# Mutating an antibody against a single-stranded DNA-binding protein

The antibody Fv studied here covers a patch of helix, strands and loops on the single-stranded DNA-binding protein of an Actinomycetes bacterium. The helix presents positively charged arginines, the strands mix acidic and hydrophobic side chains, and the patch extends to the target's C-terminus.

Target sequence: MHKAHVNLVDLIGEVSEVPTEVTLPSGEEIIEIRLAVAPTGSAKSSLDVTVREKSLMRRARGLKVGNTIAVQGELRRRFWKSRGSISTRLDIEADSLEKVG

Starting antibody: VH: EVQLQESGPSLVKPSQTLSLTCSVTGDSVTSGRWSWIRKFPGNKLEYMGYIDSSGGTYYHPSLKSRISITRDTSKNQHYLQLSSVTTEDTATYYCANTIRGYWGEGTLVTVSA VL: DIVLTQSPATLSVTPGDSVSLSCRASQSIDDWLHWYQQKSHESPRLLIKYADESLSGIPSRFSGSGSGTDFTLSINSVETEDFGMYFCQQSNSDPRTFGGGTKLEIK

This is the structural model for those sequences.
Amino acid sequence: MHKAHVNLVDLIGEVSEVPTEVTLPSGEEIIEIRLAVAPTGSAKSSLDVTVREKSLMRRARGLKVGNTIAVQGELRRRFWKSRGSISTRLDIEADSLEKVG
Amino acid sequence: EVQLQESGPSLVKPSQTLSLTCSVTGDSVTSGRWSWIRKFPGNKLEYMGYIDSSGGTYYHPSLKSRISITRDTSKNQHYLQLSSVTTEDTATYYCANTIRGYWGEGTLVTVSA
Amino acid sequence: DIVLTQSPATLSVTPGDSVSLSCRASQSIDDWLHWYQQKSHESPRLLIKYADESLSGIPSRFSGSGSGTDFTLSINSVETEDFGMYFCQQSNSDPRTFGGGTKLEIK
Repeated sequence: MHKAHVNLVDLIGEVSEVPTEVTLPSGEEIIEIRLAVAPTGSAKSSLDVTVREKSLMRRARGLKVGNTIAVQGELRRRFWKSRGSISTRLDIEADSLEKVG
Repeated sequence: EVQLQESGPSLVKPSQTLSLTCSVTGDSVTSGRWSWIRKFPGNKLEYMGYIDSSGGTYYHPSLKSRISITRDTSKNQHYLQLSSVTTEDTATYYCANTIRGYWGEGTLVTVSA
Repeated sequence: DIVLTQSPATLSVTPGDSVSLSCRASQSIDDWLHWYQQKSHESPRLLIKYADESLSGIPSRFSGSGSGTDFTLSINSVETEDFGMYFCQQSNSDPRTFGGGTKLEIK
């Protein structure tokens, strides 16, 4: 029996730092957005959102500290070599960005 | 395939509350932002408001005292209520997820004595 | 509120003509501008999002350009199926707003 798999992240939060251009070890350029998320009744979290798609990167570059945004995306594990070993990081990869407010 | 369908009365009397339902298939009402938009005679569009993934709502300031957008996640529906209607509320009402390009077929609501 | 001014209000053309529809915002909205087509008795259809990104399945004769306050929807070689209303819509800030529309009609 085949069952549908789900990998979905849905966040609404505030941009807490100027989005950063990053060149990955592969040479790929991405944008990282630091998002402050403080749901009512929960502790504040600081989450990093990775933007790879070119049109989203253009919108990410235009974001300012204090903007509230809605992000939909996926959790993905990124791998790279670091000093002869494999390093890994769990990324929130954006599929969409939308201003709120 | 994602489909949205509005349902509700086509005729409402002045001072009554307009109540519409948006039934969503193919996507969850808890994912993204789900909106109500209306088109007046003369082709003017108004973005009335939305409900987001957290259940938070935004309402157009001109409607804020009269509008309510809610959802029922178990039925995968979201709802519009607009109180104290007048003939100026006569319009075609759409439910939508505008960023994803999903729109219902629209329902004409006439407010008339 | 951000006001979107569309011009012209009506554009009469012959199939095969190439046309440009204008949308001007009352303040900068960067590229948070979207274009819709609406034919008689149909729901709006999203053509272009974020000023210049075409949706899948939209004919290549439709293209968008602009940023900031001035935006253009271009239709290369208008086809008979293209006649109808065109609206711009901004998602830069609440309240979300639509332009007044441009009616594209046969000459």

Residues are numbered sequentially along each chain, without an antibody numbering scheme. All structures and outcomes are computed predictions, untested by experiment.

In the starting model, the light chain meets the helix, where light D31, D52 and E53 form salt bridges with target R58. Light W32 and Y50 lie against target R59. The heavy chain covers target D10, I12 and Q72 on the strands, and both chains reach target E98 and K99. Each variant is compared with the parent sequence, meaning the best design so far.

## Heavy R33I and R100K

Together, heavy R33I in CDR-H1 and heavy R100K in CDR-H3 are predicted to stabilize the complex. Heavy R33 forms a salt bridge with target E98 and a hydrogen bond to the target K99 backbone, whereas isoleucine rests against target V100. The lysine loses the hydrogen bond from heavy R100 to target Q72.

Elsewhere, heavy Y50 gains a hydrogen bond to target G101 and light Y50 to target E98, while backbone bonds from light Y50 and D94 to target L97 and G101 disappear. Nonpolar packing may repay the lost polar contacts, but neither mutation can be credited separately. Both enter the parent sequence.

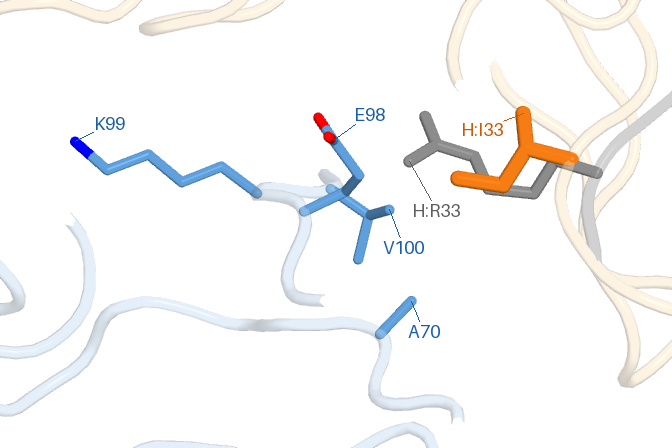
Heavy R33I beside target E98, K99 and V100, with the old side chain gray, the new one orange and target residues blue. The close-ups each come from a single predicted structure, whose polar contacts are dashed; the discussion ignores those that don't recur across predictions.

## Heavy G32D and S53D

The calculation disfavors heavy G32D combined with heavy S53D. The aspartate in CDR-H1 only grazes target Q72, while the one in CDR-H2 presses against target I12 and the like-charged D10. Heavy S31 also loses its hydrogen bond to target Q72. Repulsion between carboxylates is a plausible cost, and the pair is dropped.

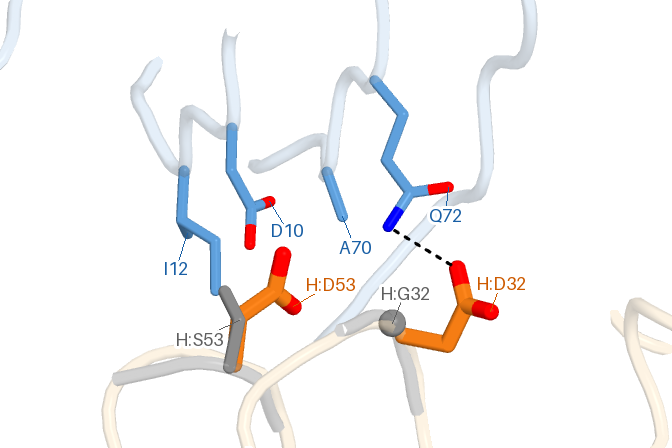
Heavy G32D and S53D near target D10, I12 and Q72.

## Heavy G32S and light Y50M

Pairing heavy G32S with light Y50M is expected to hurt greatly. In the parent sequence, light Y50 of CDR-L2 lies against target R59 and hydrogen-bonds to target E98, with a backbone hydrogen bond to target R58 as well. Methionine has neither its ring nor its hydroxyl. The variant cannot be placed reliably on the target, so its contacts are unknown and either mutation could be responsible. Neither is kept.

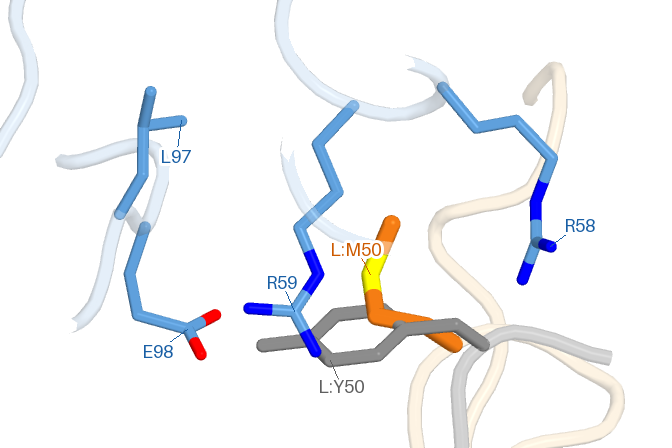
Light Y50M with target R58, R59, L97 and E98.

## Heavy S31N and light Y50I

Heavy S31N with light Y50I is predicted to destabilize the complex severely, and the parent sequence stands. Asparagine lengthens a side chain that hydrogen-bonds to target Q72, and isoleucine puts a branched hydrocarbon in place of the flat tyrosine ring. No dependable binding mode emerges to show which matters more.

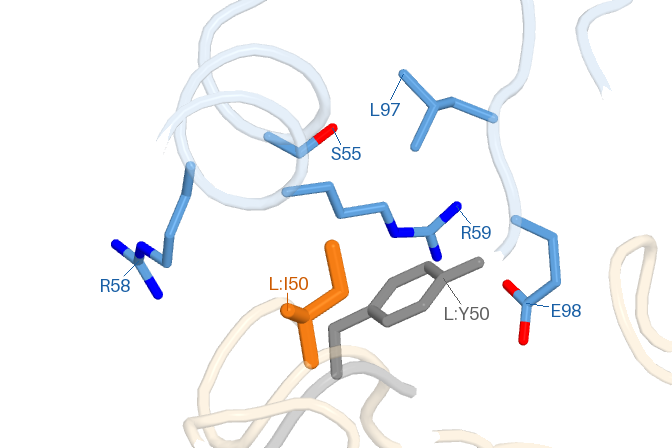
Light Y50I with target S55, R58, R59 and E98.

## Heavy S31L

On its own, heavy S31L leaves predicted stability about unchanged. Serine's hydrogen bond to target Q72 gives way to leucine packing against target L8 and D10. Backbone hydrogen bonds also return between heavy G32 and target D10, and between light Y50 and target L97. Gains and losses appear to balance, and serine stays in the parent sequence.

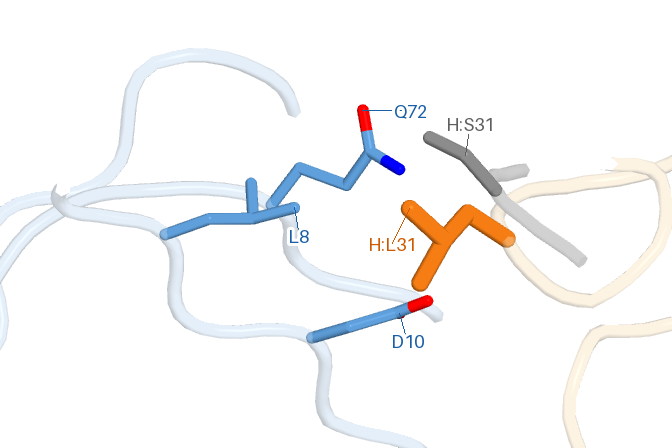
Heavy S31L beside target L8, D10 and Q72.

## Heavy D52V

Heavy D52V, in CDR-H2, is favored by the calculation. Both aspartate and valine sit against target I12, so the partner is the same and only the chemistry differs. Covering a carboxylate with a hydrocarbon costs it favorable contacts with water, a penalty that valine probably avoids. The mutation is carried forward.

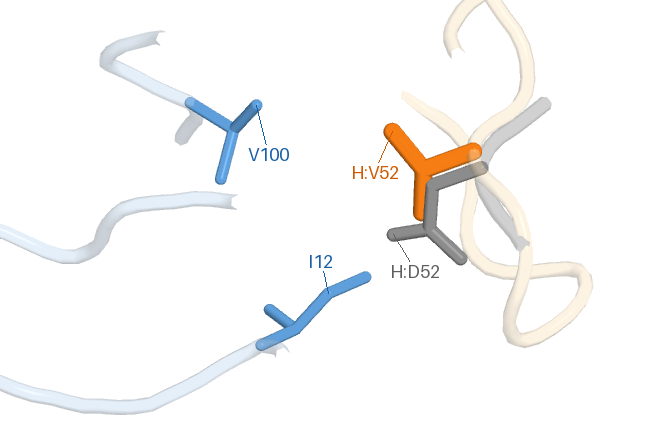
Heavy D52V beside target I12 and V100.

## Heavy Y50F with light W32N, Y50D and S91R

The combination of heavy Y50F with light W32N, Y50D and S91R is strongly disfavored. It removes the light-chain rings that flank target R59, along with the hydroxyl of heavy Y50, a residue that hydrogen-bonds to the target G101 backbone. It also adds a bulky cation at a site near target E98 and K99. The modelled pose is too uncertain to separate these effects, and the variant is discarded.

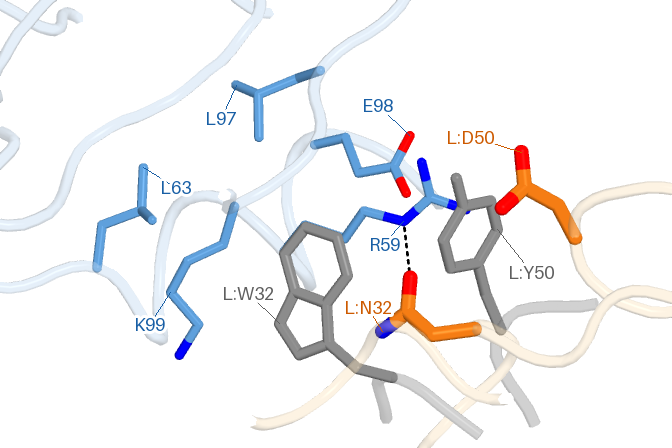
Light W32N and Y50D with target R59, L97, E98 and K99.

## Heavy T30S, S31L and I99A with light D30H

Heavy T30S, S31L and I99A, made together with light D30H, are expected to help. Heavy L31 again trades the bond to target Q72 for packing against target L8 and D10. In CDR-L1, light H30 settles against target G62, which aspartate hardly reaches. Heavy A99 keeps contact with target E98 despite its smaller size, and heavy S30 makes no lasting contact.

Because heavy S31L alone is neutral in an earlier background, the gain probably depends on other mutations or on the combination. All four join the parent sequence.

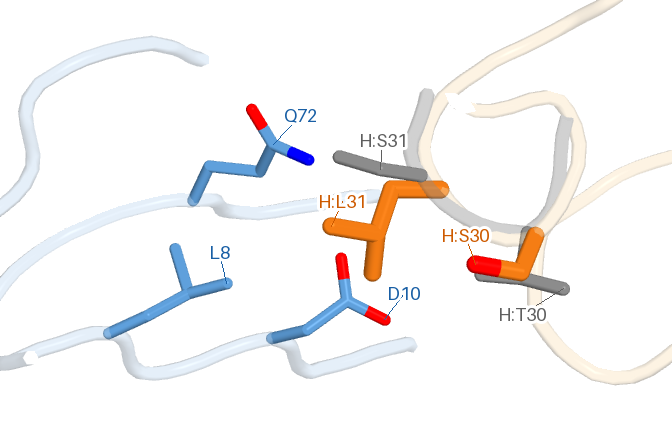
Heavy S31L and T30S near target L8, D10 and Q72.

## Light W32R

The calculation is largely indifferent to light W32R. Tryptophan in CDR-L1 spans target R59, E98 and K99, while arginine lies along target K99 and hydrogen-bonds to the target R59 backbone. Nearby, light H30 gains a bond to the target R58 backbone, light N92 loses one to target K99, and light K49 comes close to the like-charged target R59. These shifts seem to cancel, and tryptophan is retained.

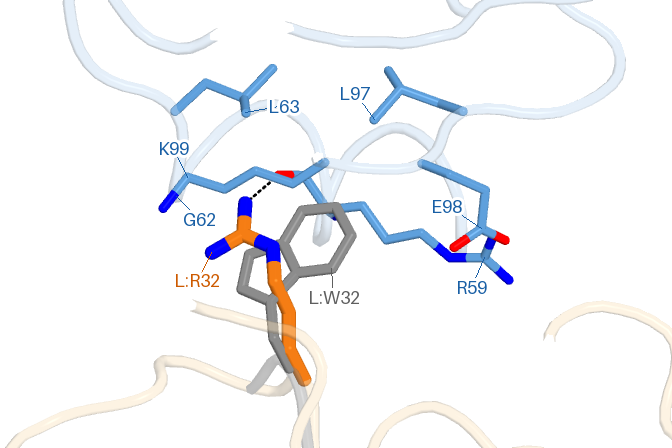
Light W32R among target R59, L97, E98 and K99.

## Light Y50R and D52V

A large destabilization is predicted for light Y50R with light D52V. The pair removes the tyrosine ring and the salt bridge from light D52 to target R58, making CDR-L2 more positive opposite a positive helix. Repulsion is a reasonable guess, though there is no trustworthy pose to confirm it. The parent sequence is unchanged.

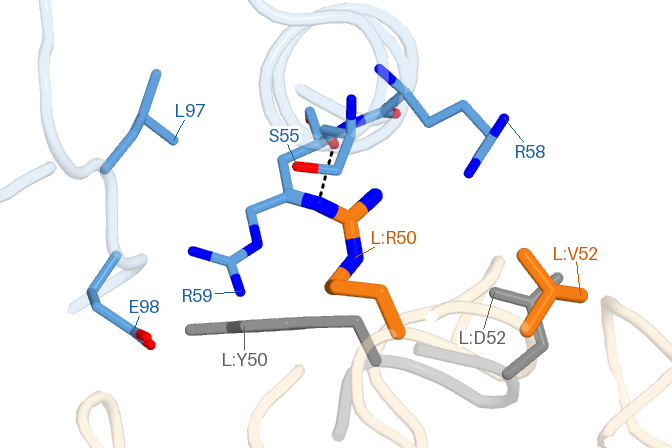
Light Y50R and D52V with target S55, R58, R59 and E98.

## Light D52Q

Light D52Q is expected neither to help nor to hurt appreciably, and it is not adopted. Glutamine gives up the salt bridge but still rests against target R58. That bridge seems dispensable, perhaps because light D31 and E53 pair with the same arginine. By inference, its loss alone is unlikely to explain the preceding variant.

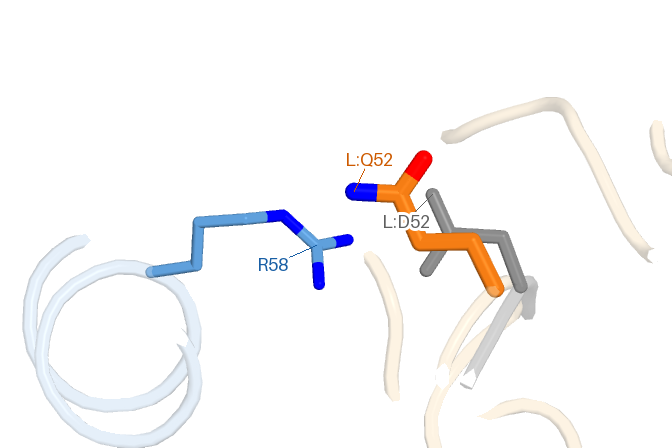
Light D52Q beside target R58.

## Heavy L31I and I33V with light Y50L and N92D

The calculation strongly disfavors heavy L31I and I33V combined with light Y50L and N92D. The heavy mutations are conservative changes at sites that now touch target L8, D10 and E98. The light mutations remove the tyrosine and replace an amide that hydrogen-bonds to target K99. No reliable complex is obtained, so the cause stays unresolved and the variant is set aside.

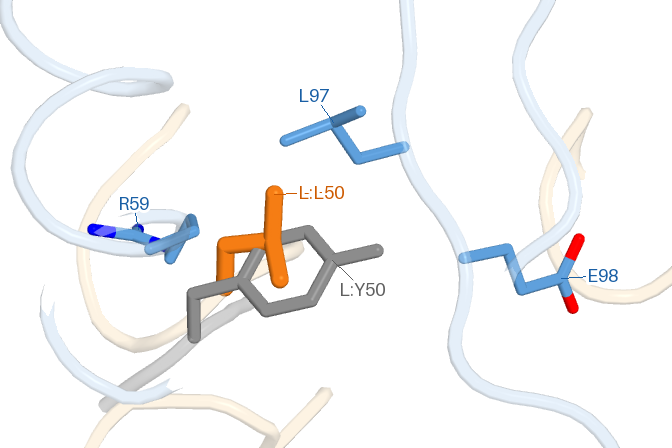
Light Y50L with target R59, L97 and E98.

## Light Y50P and N92Y

Light Y50P together with light N92Y is predicted to destabilize the complex. Proline holds no steady contact, and the neighboring salt bridges from light D52 to target R58 and light E53 to target R59 are lost. In CDR-L3, light Y92 keeps a backbone hydrogen bond to target K99 but exchanges the side-chain bond for packing.

The heavy chain gains contacts with target D10, Q72 and V100, which may explain why the penalty is smaller than in other variants lacking light Y50. Neither mutation is kept.

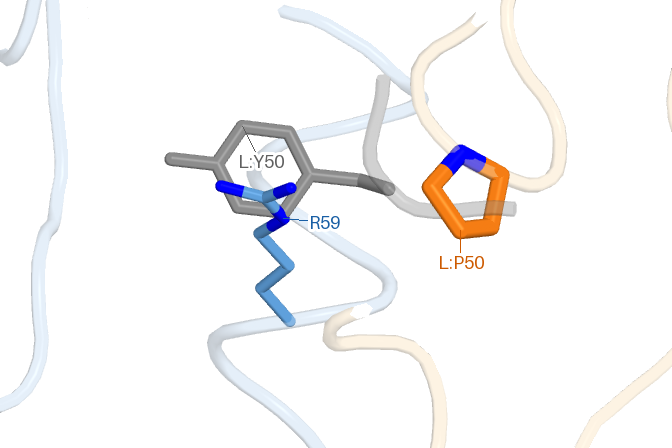
Light Y50P near target R59, with the old binder laid onto the new pose.

## Heavy L31S and Y58E with light H30N and W32N

Heavy L31S and Y58E with light H30N and W32N are expected to hurt badly. Heavy S31 only brushes target D10 and Q72, and light N30 and N32 scarcely reach target G62 and K99. Heavy E58 still lies against target G101, as tyrosine does. Target E98 gains a salt bridge with light R96 but loses its contacts with heavy A99 and light Y50. The widespread loss of packing probably outweighs the new bridge, and the parent sequence stands.

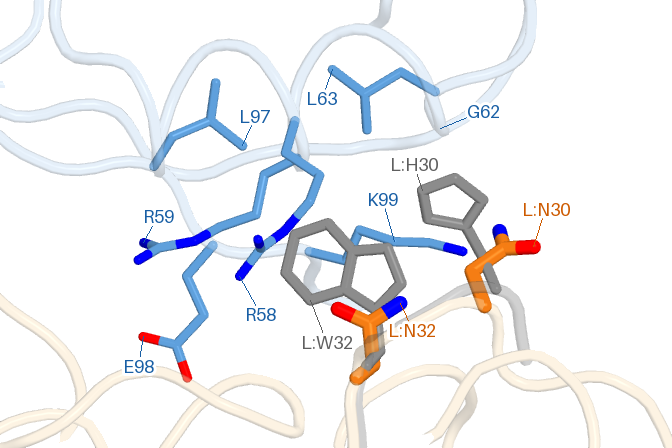
Light W32N and H30N near target R59, G62, E98 and K99.

## Heavy L31S and light H30N

Taken as a pair, heavy L31S and light H30N are disfavored and are not retained. Serine hydrogen-bonds to target D10 and Q72, yet this apparently fails to replace the packing of leucine on target L8 and D10 and of histidine on target G62. The penalty is smaller than in the preceding variant, which suggests that heavy Y58E, light W32N or both add to the cost there.

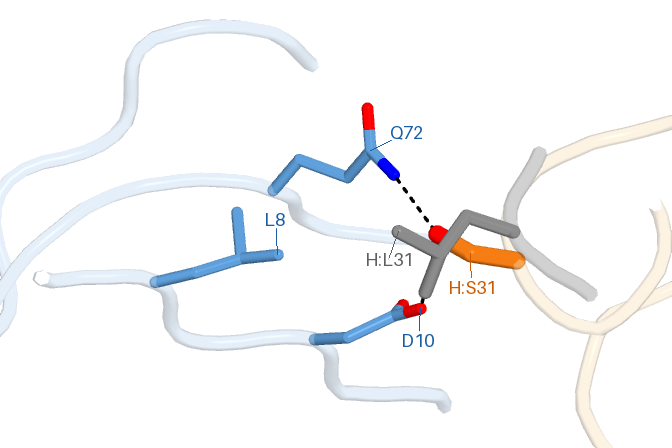
Heavy L31S beside target L8, D10 and Q72.

## Heavy L31R and I33Y

A less stable complex is predicted for heavy L31R with heavy I33Y. Arginine keeps contact with target L8 and forms a salt bridge with target D10, but heavy S53 loses its hydrogen bond to that aspartate. Tyrosine lies against target E98, as isoleucine does. These contacts do not clearly explain the result, and the pair is dropped.

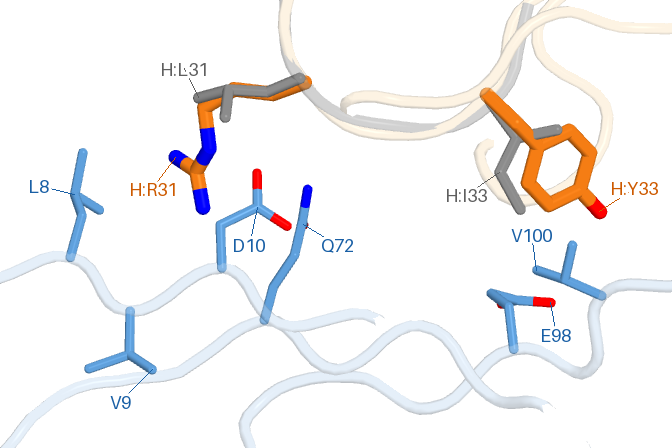
Heavy L31R and I33Y near target L8, D10, E98 and V100.

## Heavy G32V

The single mutation heavy G32V is strongly disfavored by the calculation. Glycine only skims target Q72, whereas valine reaches target I12. Heavy L31 loses its packing on target D10, and heavy V52 replaces heavy Y50 against target V100. A branched side chain may crowd this site or distort CDR-H1, so an added contact need not be a gain. Glycine stays.

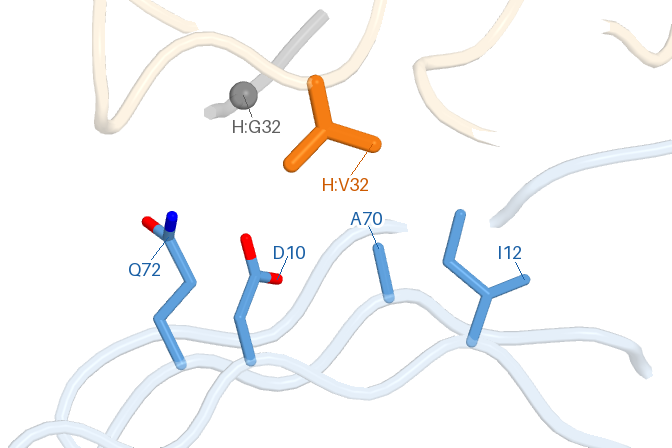
Heavy G32V among target D10, I12, A70 and Q72.

## The final design and the target's preferences

The best design carries heavy T30S, S31L, R33I, D52V, I99A and R100K with light D30H. The calculation favors it by a wide margin over the starting antibody, and its interface is predicted with confidence.

Final antibody: VH: EVQLQESGPSLVKPSQTLSLTCSVTGDSVSLGIWSWIRKFPGNKLEYMGYIVSSGGTYYHPSLKSRISITRDTSKNQHYLQLSSVTTEDTATYYCANTAKGYWGEGTLVTVSA VL: DIVLTQSPATLSVTPGDSVSLSCRASQSIHDWLHWYQQKSHESPRLLIKYADESLSGIPSRFSGSGSGTDFTLSINSVETEDFGMYFCQQSNSDPRTFGGGTKLEIK

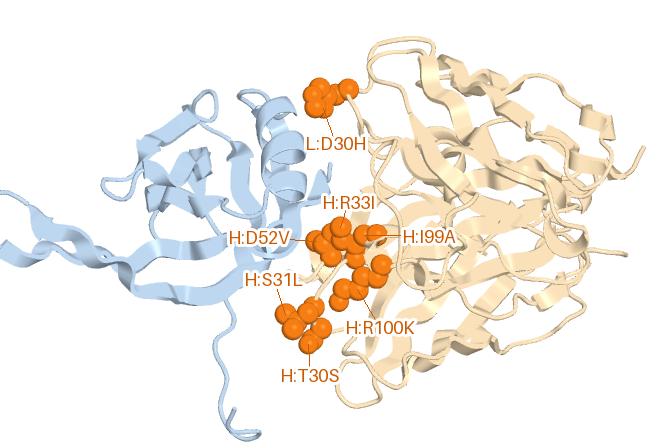
The final complex, with the target pale blue, the binder pale orange and side chains that differ from the start as orange spheres.

Over the strands and adjoining loops, the predictions favor moderately sized nonpolar side chains. The clearest case is heavy V52 against target I12. Heavy L31 on target L8 and D10, and heavy I33 and A99 on target E98, fit the pattern, although they are favored only within groups of mutations. Heavy S53 supplies an uncharged hydrogen-bond partner for target D10.

At the helix, the predictions favor light Y50 against target R59, with acidic light D31 and E53 nearby and light H30 on target G62. Every variant lacking that tyrosine is disfavored, though none changes it alone. Light position 52 tolerates glutamine, and light position 32 seems to need a large side chain, either tryptophan or arginine. Toward the C-terminus, the model has light N92 and R96 hydrogen-bonding to target K99, while light D94 and heavy Y50 and Y58 meet target G101.

The predictions argue against adding bulk at heavy G32. More tentatively, they disfavor placing an acid beside target D10, making CDR-L2 more positive, or exchanging well-packed side chains for small polar ones.